# Fitting a minibinder to the active-site face of thioredoxin

An exposed tryptophan stands on a loop of thioredoxin, immediately before the pair of cysteines with which the protein reduces disulfides. Its broad indole ring is the landmark of the site considered here, where a 66-residue minibinder meets the target.

Target sequence: MNKHLSDKNFELAIKENGNIVIDFWADWCMPCKMLEPILEEVEKELNIKLYKVNVDDYPNLAEKYNILSIPTLLCFKNGSLVGRITGAMPKQRLYSKLKEIFEL

Starting binder: MESELEKRVKKKAKELQEFFKSMGVENVEPVIKEYDPNRLTLQFSKFLVTIHFEDDDEWVEVRRLR

A model of the two together, with the target as the first chain:
């Protein structure tokens, strides 16, 4: 499945088995761009699946999940929303928060 | 700590201003909207940037106003 989600495949992605992280971002968000490489590292280290949603391309998805500021990570575990993280934080802090949310 | 914190804030604000300018945003002078020991909110045109301070870490979120 394409890493960049649309309104057509978002629901399929969040219903996948395992630990899913949806990164809401935009081109005007400097911290979103800085967070991306950190998320790629954490994706491999924690065996999570990372997807991205551009809030300018899909504002309806951002509204549906009350995405007020970015970056925001929505965390789904086996189809259920189990947490969210707002803001671009240092890798170690992000790593710890994701482990807590996913109970790893 | 006022001098070191002010230096960090000015550096971050300058980086953000330059970033927004490169994106074509007009009127990129920062305006302080909220300030306390643990967070600072700056407005650049229609963008609110909140910088969180915790220990030696900082992290950033952005909201677009409409």
């Amino acid at each position: 499945m394409n890493k960049h989600l649309s309104d057509k495949n978002f629901e399929l992605a969040i219903k996948e088995n395992g630990n899913i992280v949806i990164d809401f971002w935009a081109d005007w968000c400097m911290p979103c761009k800085m967070l991306e490489p950190i998320l790629e590292e954490v994706e491999k280290e924690l065996n999570i699946k990372l997807y991205k949603v551009n809030v300018d391309d899909y504002p309806n998805l951002a509204e549906k999940y009350n995405i007020l500021s970015i970056p925001t990570l929505l965390c789904f575990k086996n189809g259920s929303l189990v947490g969210r993280i707002t803001g671009a934080m240092p890798k170690q802090r992000l790593y710890s928060k994701l482990k807590e949310i996913f109970e790893l | 700590m006022e001098s070191e914190l002010e230096k960090r804030v000015k550096k971050k604000a300058k980086e953000l201003q330059e970033f927004f300018k490169s994106m074509g945003v007009e009127n990129v002078e920062p305006v302080i909207k909220e300030y306390d020991p643990n967070r600072l909110t700056l407005q650049f045109s229609k963008f609110l940037v909140t910088i969180h301070f915790e220990d030696d870490d900082e992290w950033v979120e952005v909201r677009r106003l409409r």

All structures and changes in binding described here come from computation, not from measurement.

In the starting model, binder helix 1 lays L16, F19 and M23 along the target's D27–K33 segment. Binder F19, F47, V62 and R64 gather around the target's tryptophan, W28. Binder strand 4 forms backbone hydrogen bonds with target I70 and A88, while binder E54 and D57 pair with target R93. Each mutant is compared with its parent, the best design so far.

## R64→K

With R64→K, the binder is predicted to perform like the parent. The arginine, on strand 4, rests against target W28 and forms a salt bridge with target D56. Lysine keeps the charge and the tryptophan contact but loses the bridge, which suggests that this ion pair contributes little. The parent is retained.

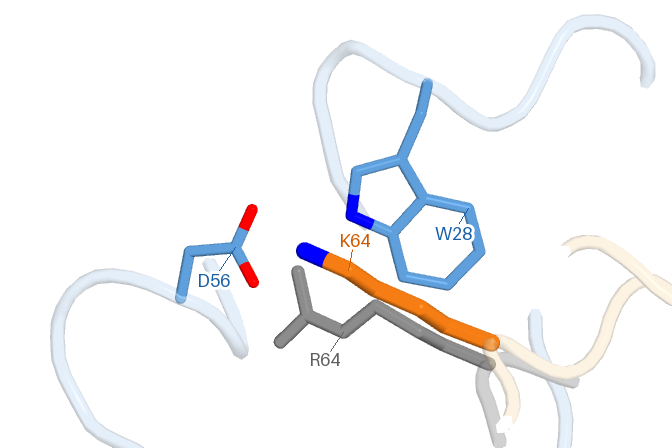
R64→K beside target W28 and D56, with the old side chain in gray, the new one in orange and target residues in blue. These views use one predicted model apiece and draw its polar contacts as dashes; the description keeps to bonds found in a majority of the models.

## F19→L + F47→I

The computed verdict on F19→L + F47→I is a large loss. In the parent, binder F19 spans target W28, C29, M30 and K33, and binder F47 meets W28 from strand 3. The mutant cannot be placed reliably on the target, so its contacts are unknown. Losing both flat rings plausibly dismantles the seat for the indole, and the pair is discarded.

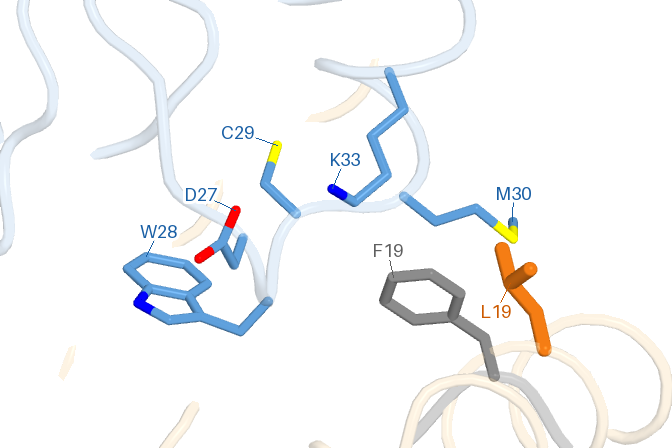
F19→L, with the mutant overlaid on the parent's pose, beside target D27, W28, C29, M30 and K33.

## I32→V

I32→V is classed as affinity-enhancing in the prediction. This strand 1 position makes no lasting contact with the target as either isoleucine or the smaller valine, so the contacts do not explain the gain. The mutant becomes the parent.

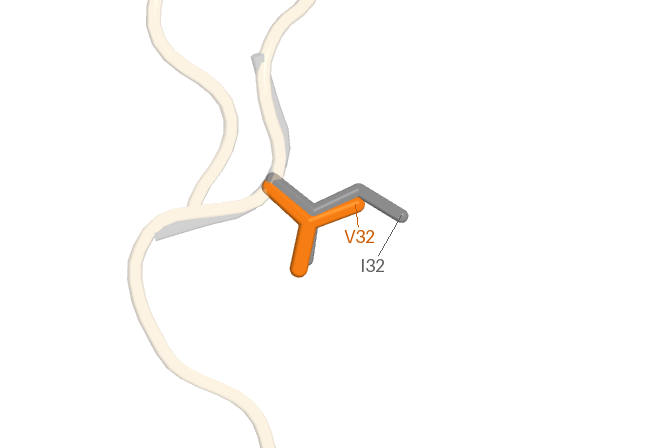
I32→V, with no target residue near enough to draw.

## F19→I + R63→H

The binder bearing F19→I + R63→H is expected to fall far short of the parent. Isoleucine only grazes target M30, and its helix neighbors L16 and M23 lose their hold on target M30 and D27. Binder H63 keeps arginine's contacts with target L68 and S69 and adds a hydrogen bond to the L68 backbone. The damage appears to center on helix 1, though the substitutions are not separated. Neither is kept.

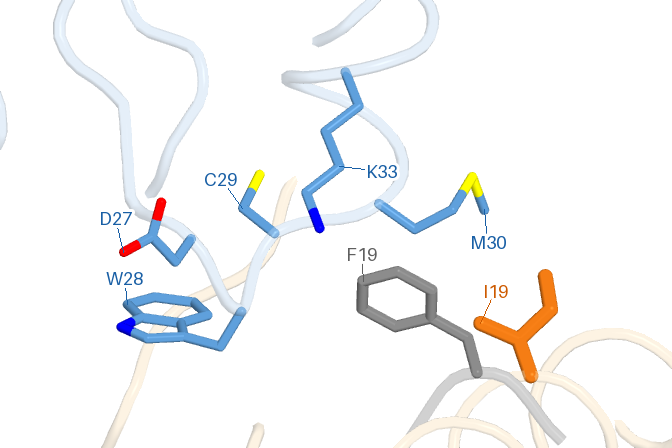
F19→I beside target D27, W28, C29, M30 and K33.

## D57→I + E61→I

On assessment, D57→I + E61→I gives much weaker predicted binding than the parent. Both strand 4 positions keep their neighbors, target P90 and R93 for the first and S69 and T86 for the second. Gone are the salt bridge to R93, the hydrogen bond to S69, and binder W59's contact with target G87. Nonpolar bulk seems a poor replacement for at least one of these carboxylates, and the parent stands.

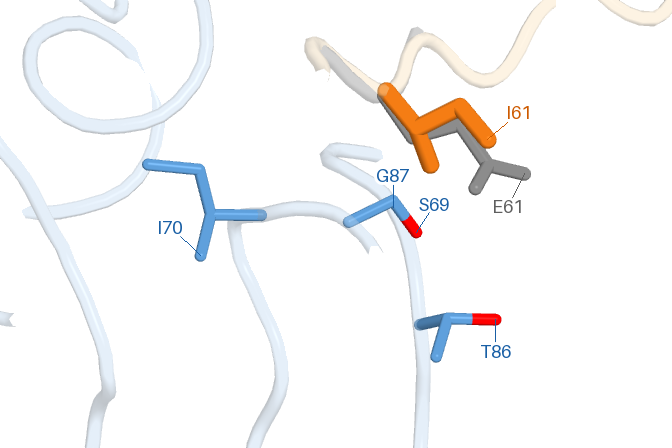
E61→I beside target S69, I70, T86 and G87.

## F19→W + V62→S

For F19→W + V62→S, the predicted verdict is a heavy loss. Binder W19 preserves the phenylalanine's contacts and adds a hydrogen bond to the backbone of target W28. Binder S62 retains the backbone bond to target I70 but gives up valine's contacts with target W28 and P31. A polar residue in this nonpolar spot is a likely cause, although the larger ring may also fit poorly. Both are dropped.

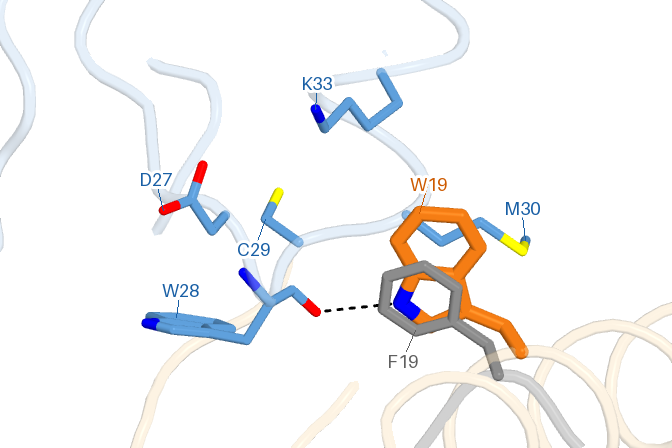
F19→W beside target D27, W28, C29, M30 and K33.

## F47→Q

The prediction marks F47→Q as strongly affinity-reducing. The binder's ring had leaned on target W28, and with a flexible, polar glutamine in its place no dependable binding pose emerges. Because the substitution is made alone, it shows that position 47 matters in the model. Phenylalanine stays.

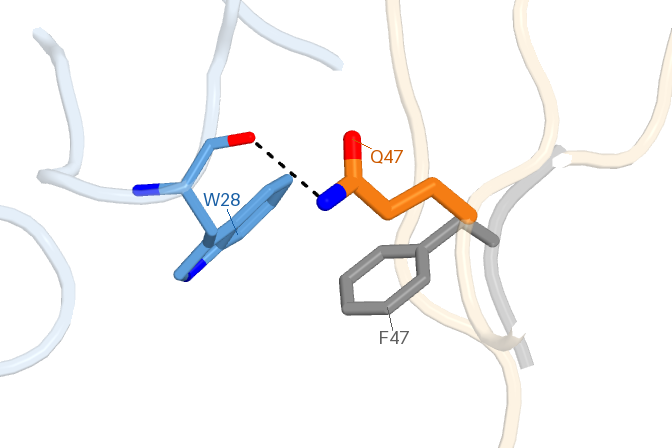
F47→Q beside target W28.

## M23→F

The binder bearing M23→F is predicted to underperform the parent by a wide margin. Methionine on helix 1 touches target D27, whereas phenylalanine reaches both D27 and W28. Added contact is therefore no guarantee of improvement. The rigid ring may be too bulky here, but the contacts alone do not account for the loss. The substitution is discarded.

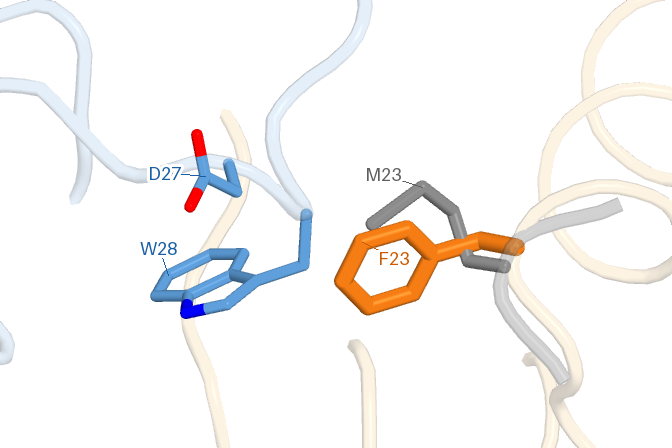
M23→F beside target D27 and W28.

## L16→F + M23→L

With L16→F + M23→L, the binder is computed to outperform the parent. Binder F16 keeps leucine's contact with target M30 and extends to P31, while binder L23 trades target D27 for W28. Each change matches a nonpolar side chain to nonpolar surface, so either or both could supply the gain. The pair is carried forward.

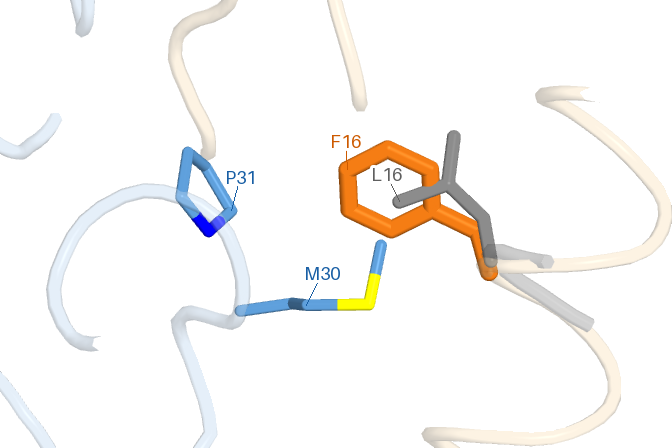
L16→F beside target M30 and P31.

## F47→I

The modelled verdict on F47→I is a large loss. Isoleucine still reaches target W28, as phenylalanine does, so hydrophobic contact as such is not enough. Taken with the glutamine mutant, this suggests that the indole needs the breadth and shape of an aromatic partner. The parent keeps F47.

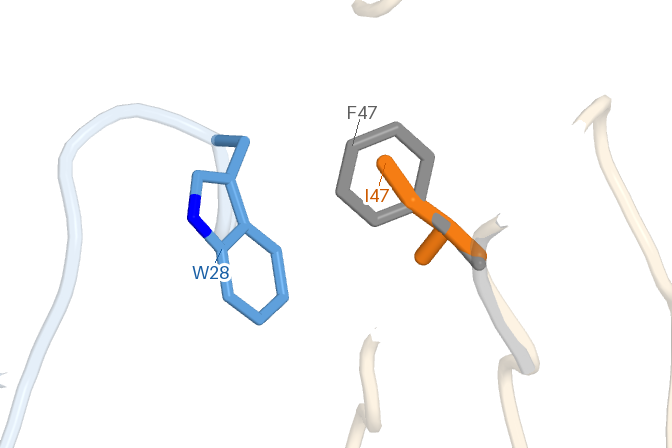
F47→I beside target W28.

## F19→R + E61→L

F19→R + E61→L is predicted to reduce affinity sharply. Arginine retains target M30 but loses W28, C29 and K33, and its charge probably suits neither the nonpolar patch nor the nearby lysine. Binder L61 still lies against target S69 and T86 but lacks glutamate's hydrogen bond to S69. Binder V62 also parts from target C29. Either substitution could be responsible, and neither is kept.

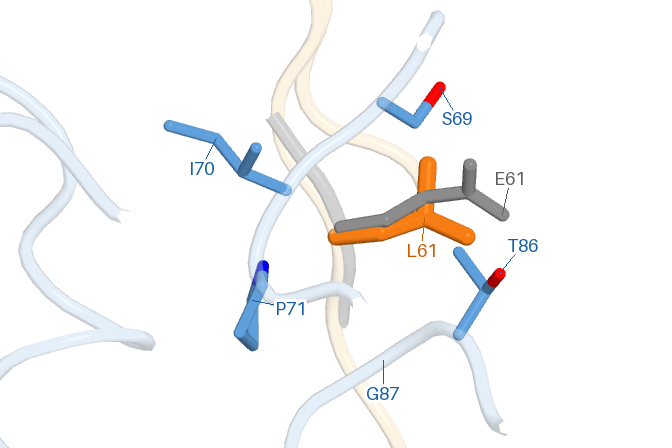
E61→L beside target S69, I70, P71, T86 and G87.

## K12→R + V60→S

The binder bearing K12→R + V60→S is expected to outperform the parent. Position 12, on helix 1, has no persistent target contact before or after. Binder S60, like valine, touches target P31 and forms the backbone bond to A88. Next door, binder W59 gains target A88 and P90, while binder E61 loses its hydrogen bond to target S69. Strand 4 may be settling differently, though the gain cannot be assigned to one substitution. Both join the parent.

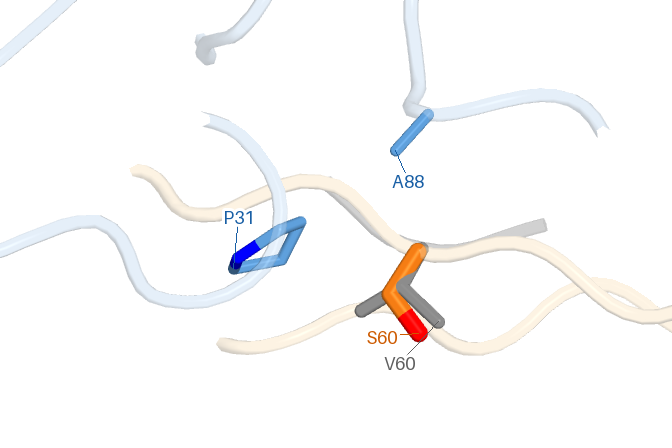
V60→S beside target P31 and A88.

## F47→I + W59→F

Assessed together, F47→I + W59→F leave the binder far below the parent in predicted binding. Binder I47 still meets target W28. The smaller ring at 59 keeps target M89 and R93, loses G87, A88 and P90, and picks up K97. Binder E61 regains its bond to target S69, and binder V62 gains contact with target I70. Since F47→I was already damaging alone, the result says little about W59→F. The parent stands.

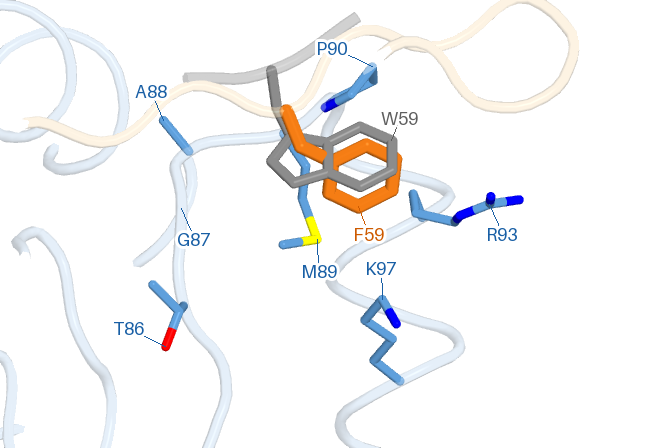
W59→F beside target T86, G87, A88, M89, P90, R93 and K97.

## F19→H + E61→A

For F19→H + E61→A, the computed verdict is a severe loss. Histidine hydrogen-bonds to the backbone of target W28, but of phenylalanine's packing partners it keeps only M30. Alanine merely brushes the surface around target S69 and T86, where glutamate had rested, and a salt bridge between binder D55 and target R93 disappears. Thinner packing at both positions is a reasonable explanation. The pair is dropped.

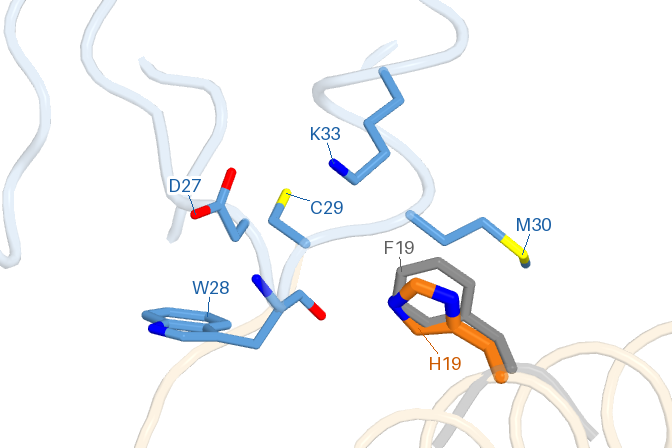
F19→H beside target D27, W28, C29, M30 and K33.

## F19→M + F47→I

The model classes F19→M + F47→I as strongly affinity-reducing. Binder M19 holds only target M30, and binder I47 scarcely reaches target W28. Along helix 1, F16 loses target M30 and P31. New contacts from binder L23 to target M30 and from binder V62 to target I70 evidently do not compensate. The aromatic cluster around the indole again appears hard to replace, and the parent is retained.

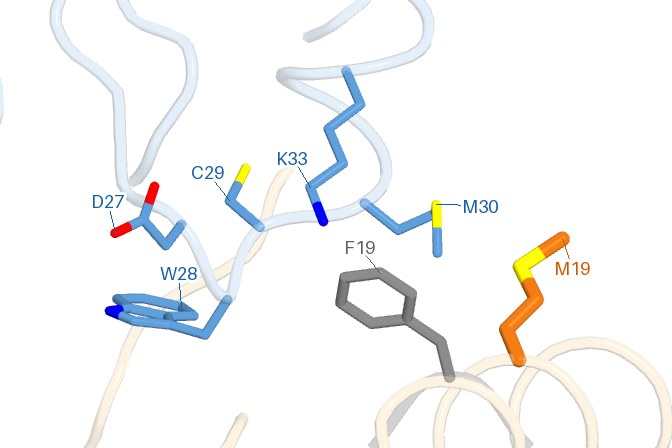
F19→M beside target D27, W28, C29, M30 and K33.

## M1→Q + L40→V

The binder bearing M1→Q + L40→V is predicted to surpass the parent. Neither the N-terminal residue nor position 40, on strand 2, engages the target steadily in either design. The only interface change is that binder V62 loses contact with target C29, which leaves the gain unexplained. Both substitutions are kept.

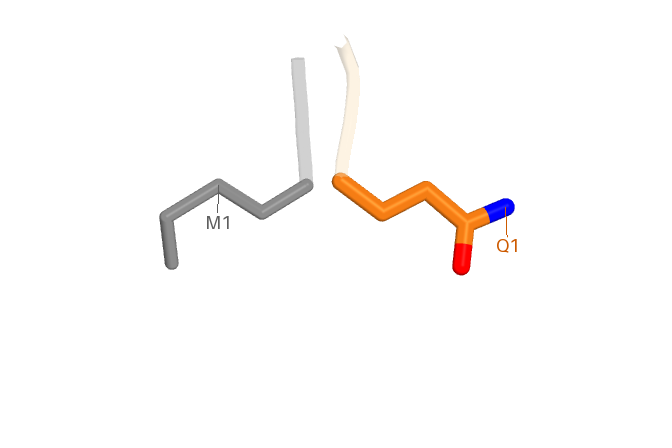
M1→Q, with no target residue near enough to draw.

## W59→I + V62→M

With W59→I + V62→M, the binder is expected to perform about as well as the parent. Binder I59 keeps target G87, M89 and R93 but loses A88. Binder M62 preserves valine's contacts and backbone bond and adds target C29. Elsewhere, binder E61 recovers its bond to target S69, while binder D55 and R63 lose their links to target R93 and L68. The changes may offset one another or each be harmless. The parent stays.

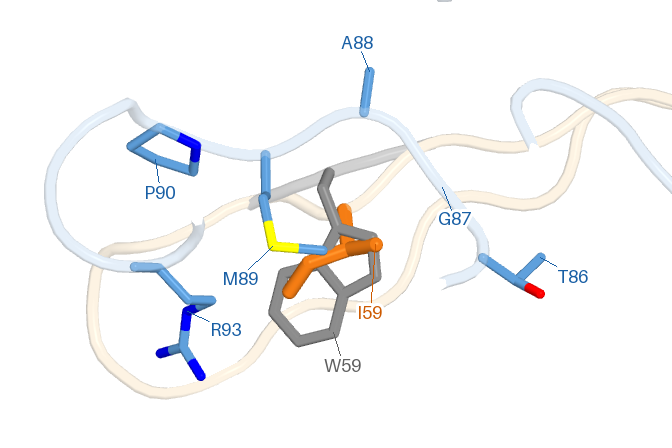
W59→I beside target T86, G87, A88, M89, P90 and R93.

## The resulting design and the target's preferences

The best design carries M1→Q + K12→R + L16→F + M23→L + I32→V + L40→V + V60→S. It is predicted to bind far better than the starting binder, and its interface is modelled with confidence.

Final sequence: QESELEKRVKKRAKEFQEFFKSLGVENVEPVVKEYDPNRVTLQFSKFLVTIHFEDDDEWSEVRRLR

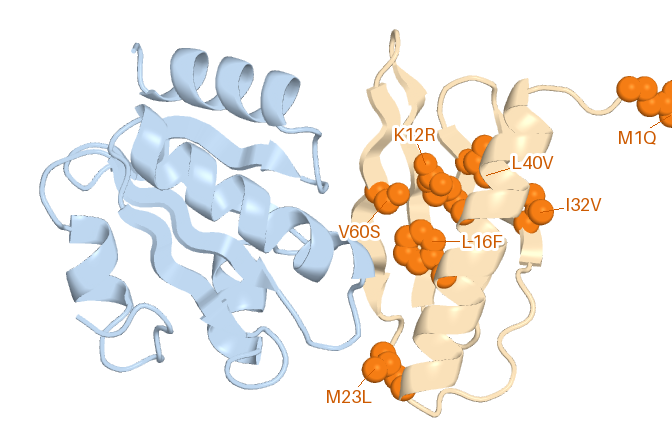
The whole final complex, with the target in pale blue, the binder in pale orange and side chains that differ from the start as orange spheres.

Above all, the predictions favor an aromatic enclosure for target W28. Binder F47 is the clearest case, since both glutamine and isoleucine are costly on their own. Binder F19 also looks worth preserving: every mutant that replaces it fares much worse, although each carries a second substitution. On the same helix, F16 together with L23 suits the nonpolar surface of target W28, M30 and P31, whereas phenylalanine at 23 is disfavored.

Binder strand 4 supplies backbone hydrogen bonds from positions 60 and 62 to target A88 and I70. Judging from paired substitutions, serine is acceptable at 60, while 62 seems to need a nonpolar side chain such as valine or methionine. Position 59 accepts tryptophan or, alongside M62, isoleucine. Acidic binder residues at 54, 55 and 57 complement target R93, and no mutant replacing binder E61 improves on its parent, but the salt bridge from binder R64 appears dispensable.

Some gains also arise away from the interface, for reasons the contacts do not reveal. At the interface itself, the predictions favor keeping the backbone pairing and the acidic patch, and avoiding polar or aliphatic replacements for the rings around the target's tryptophan.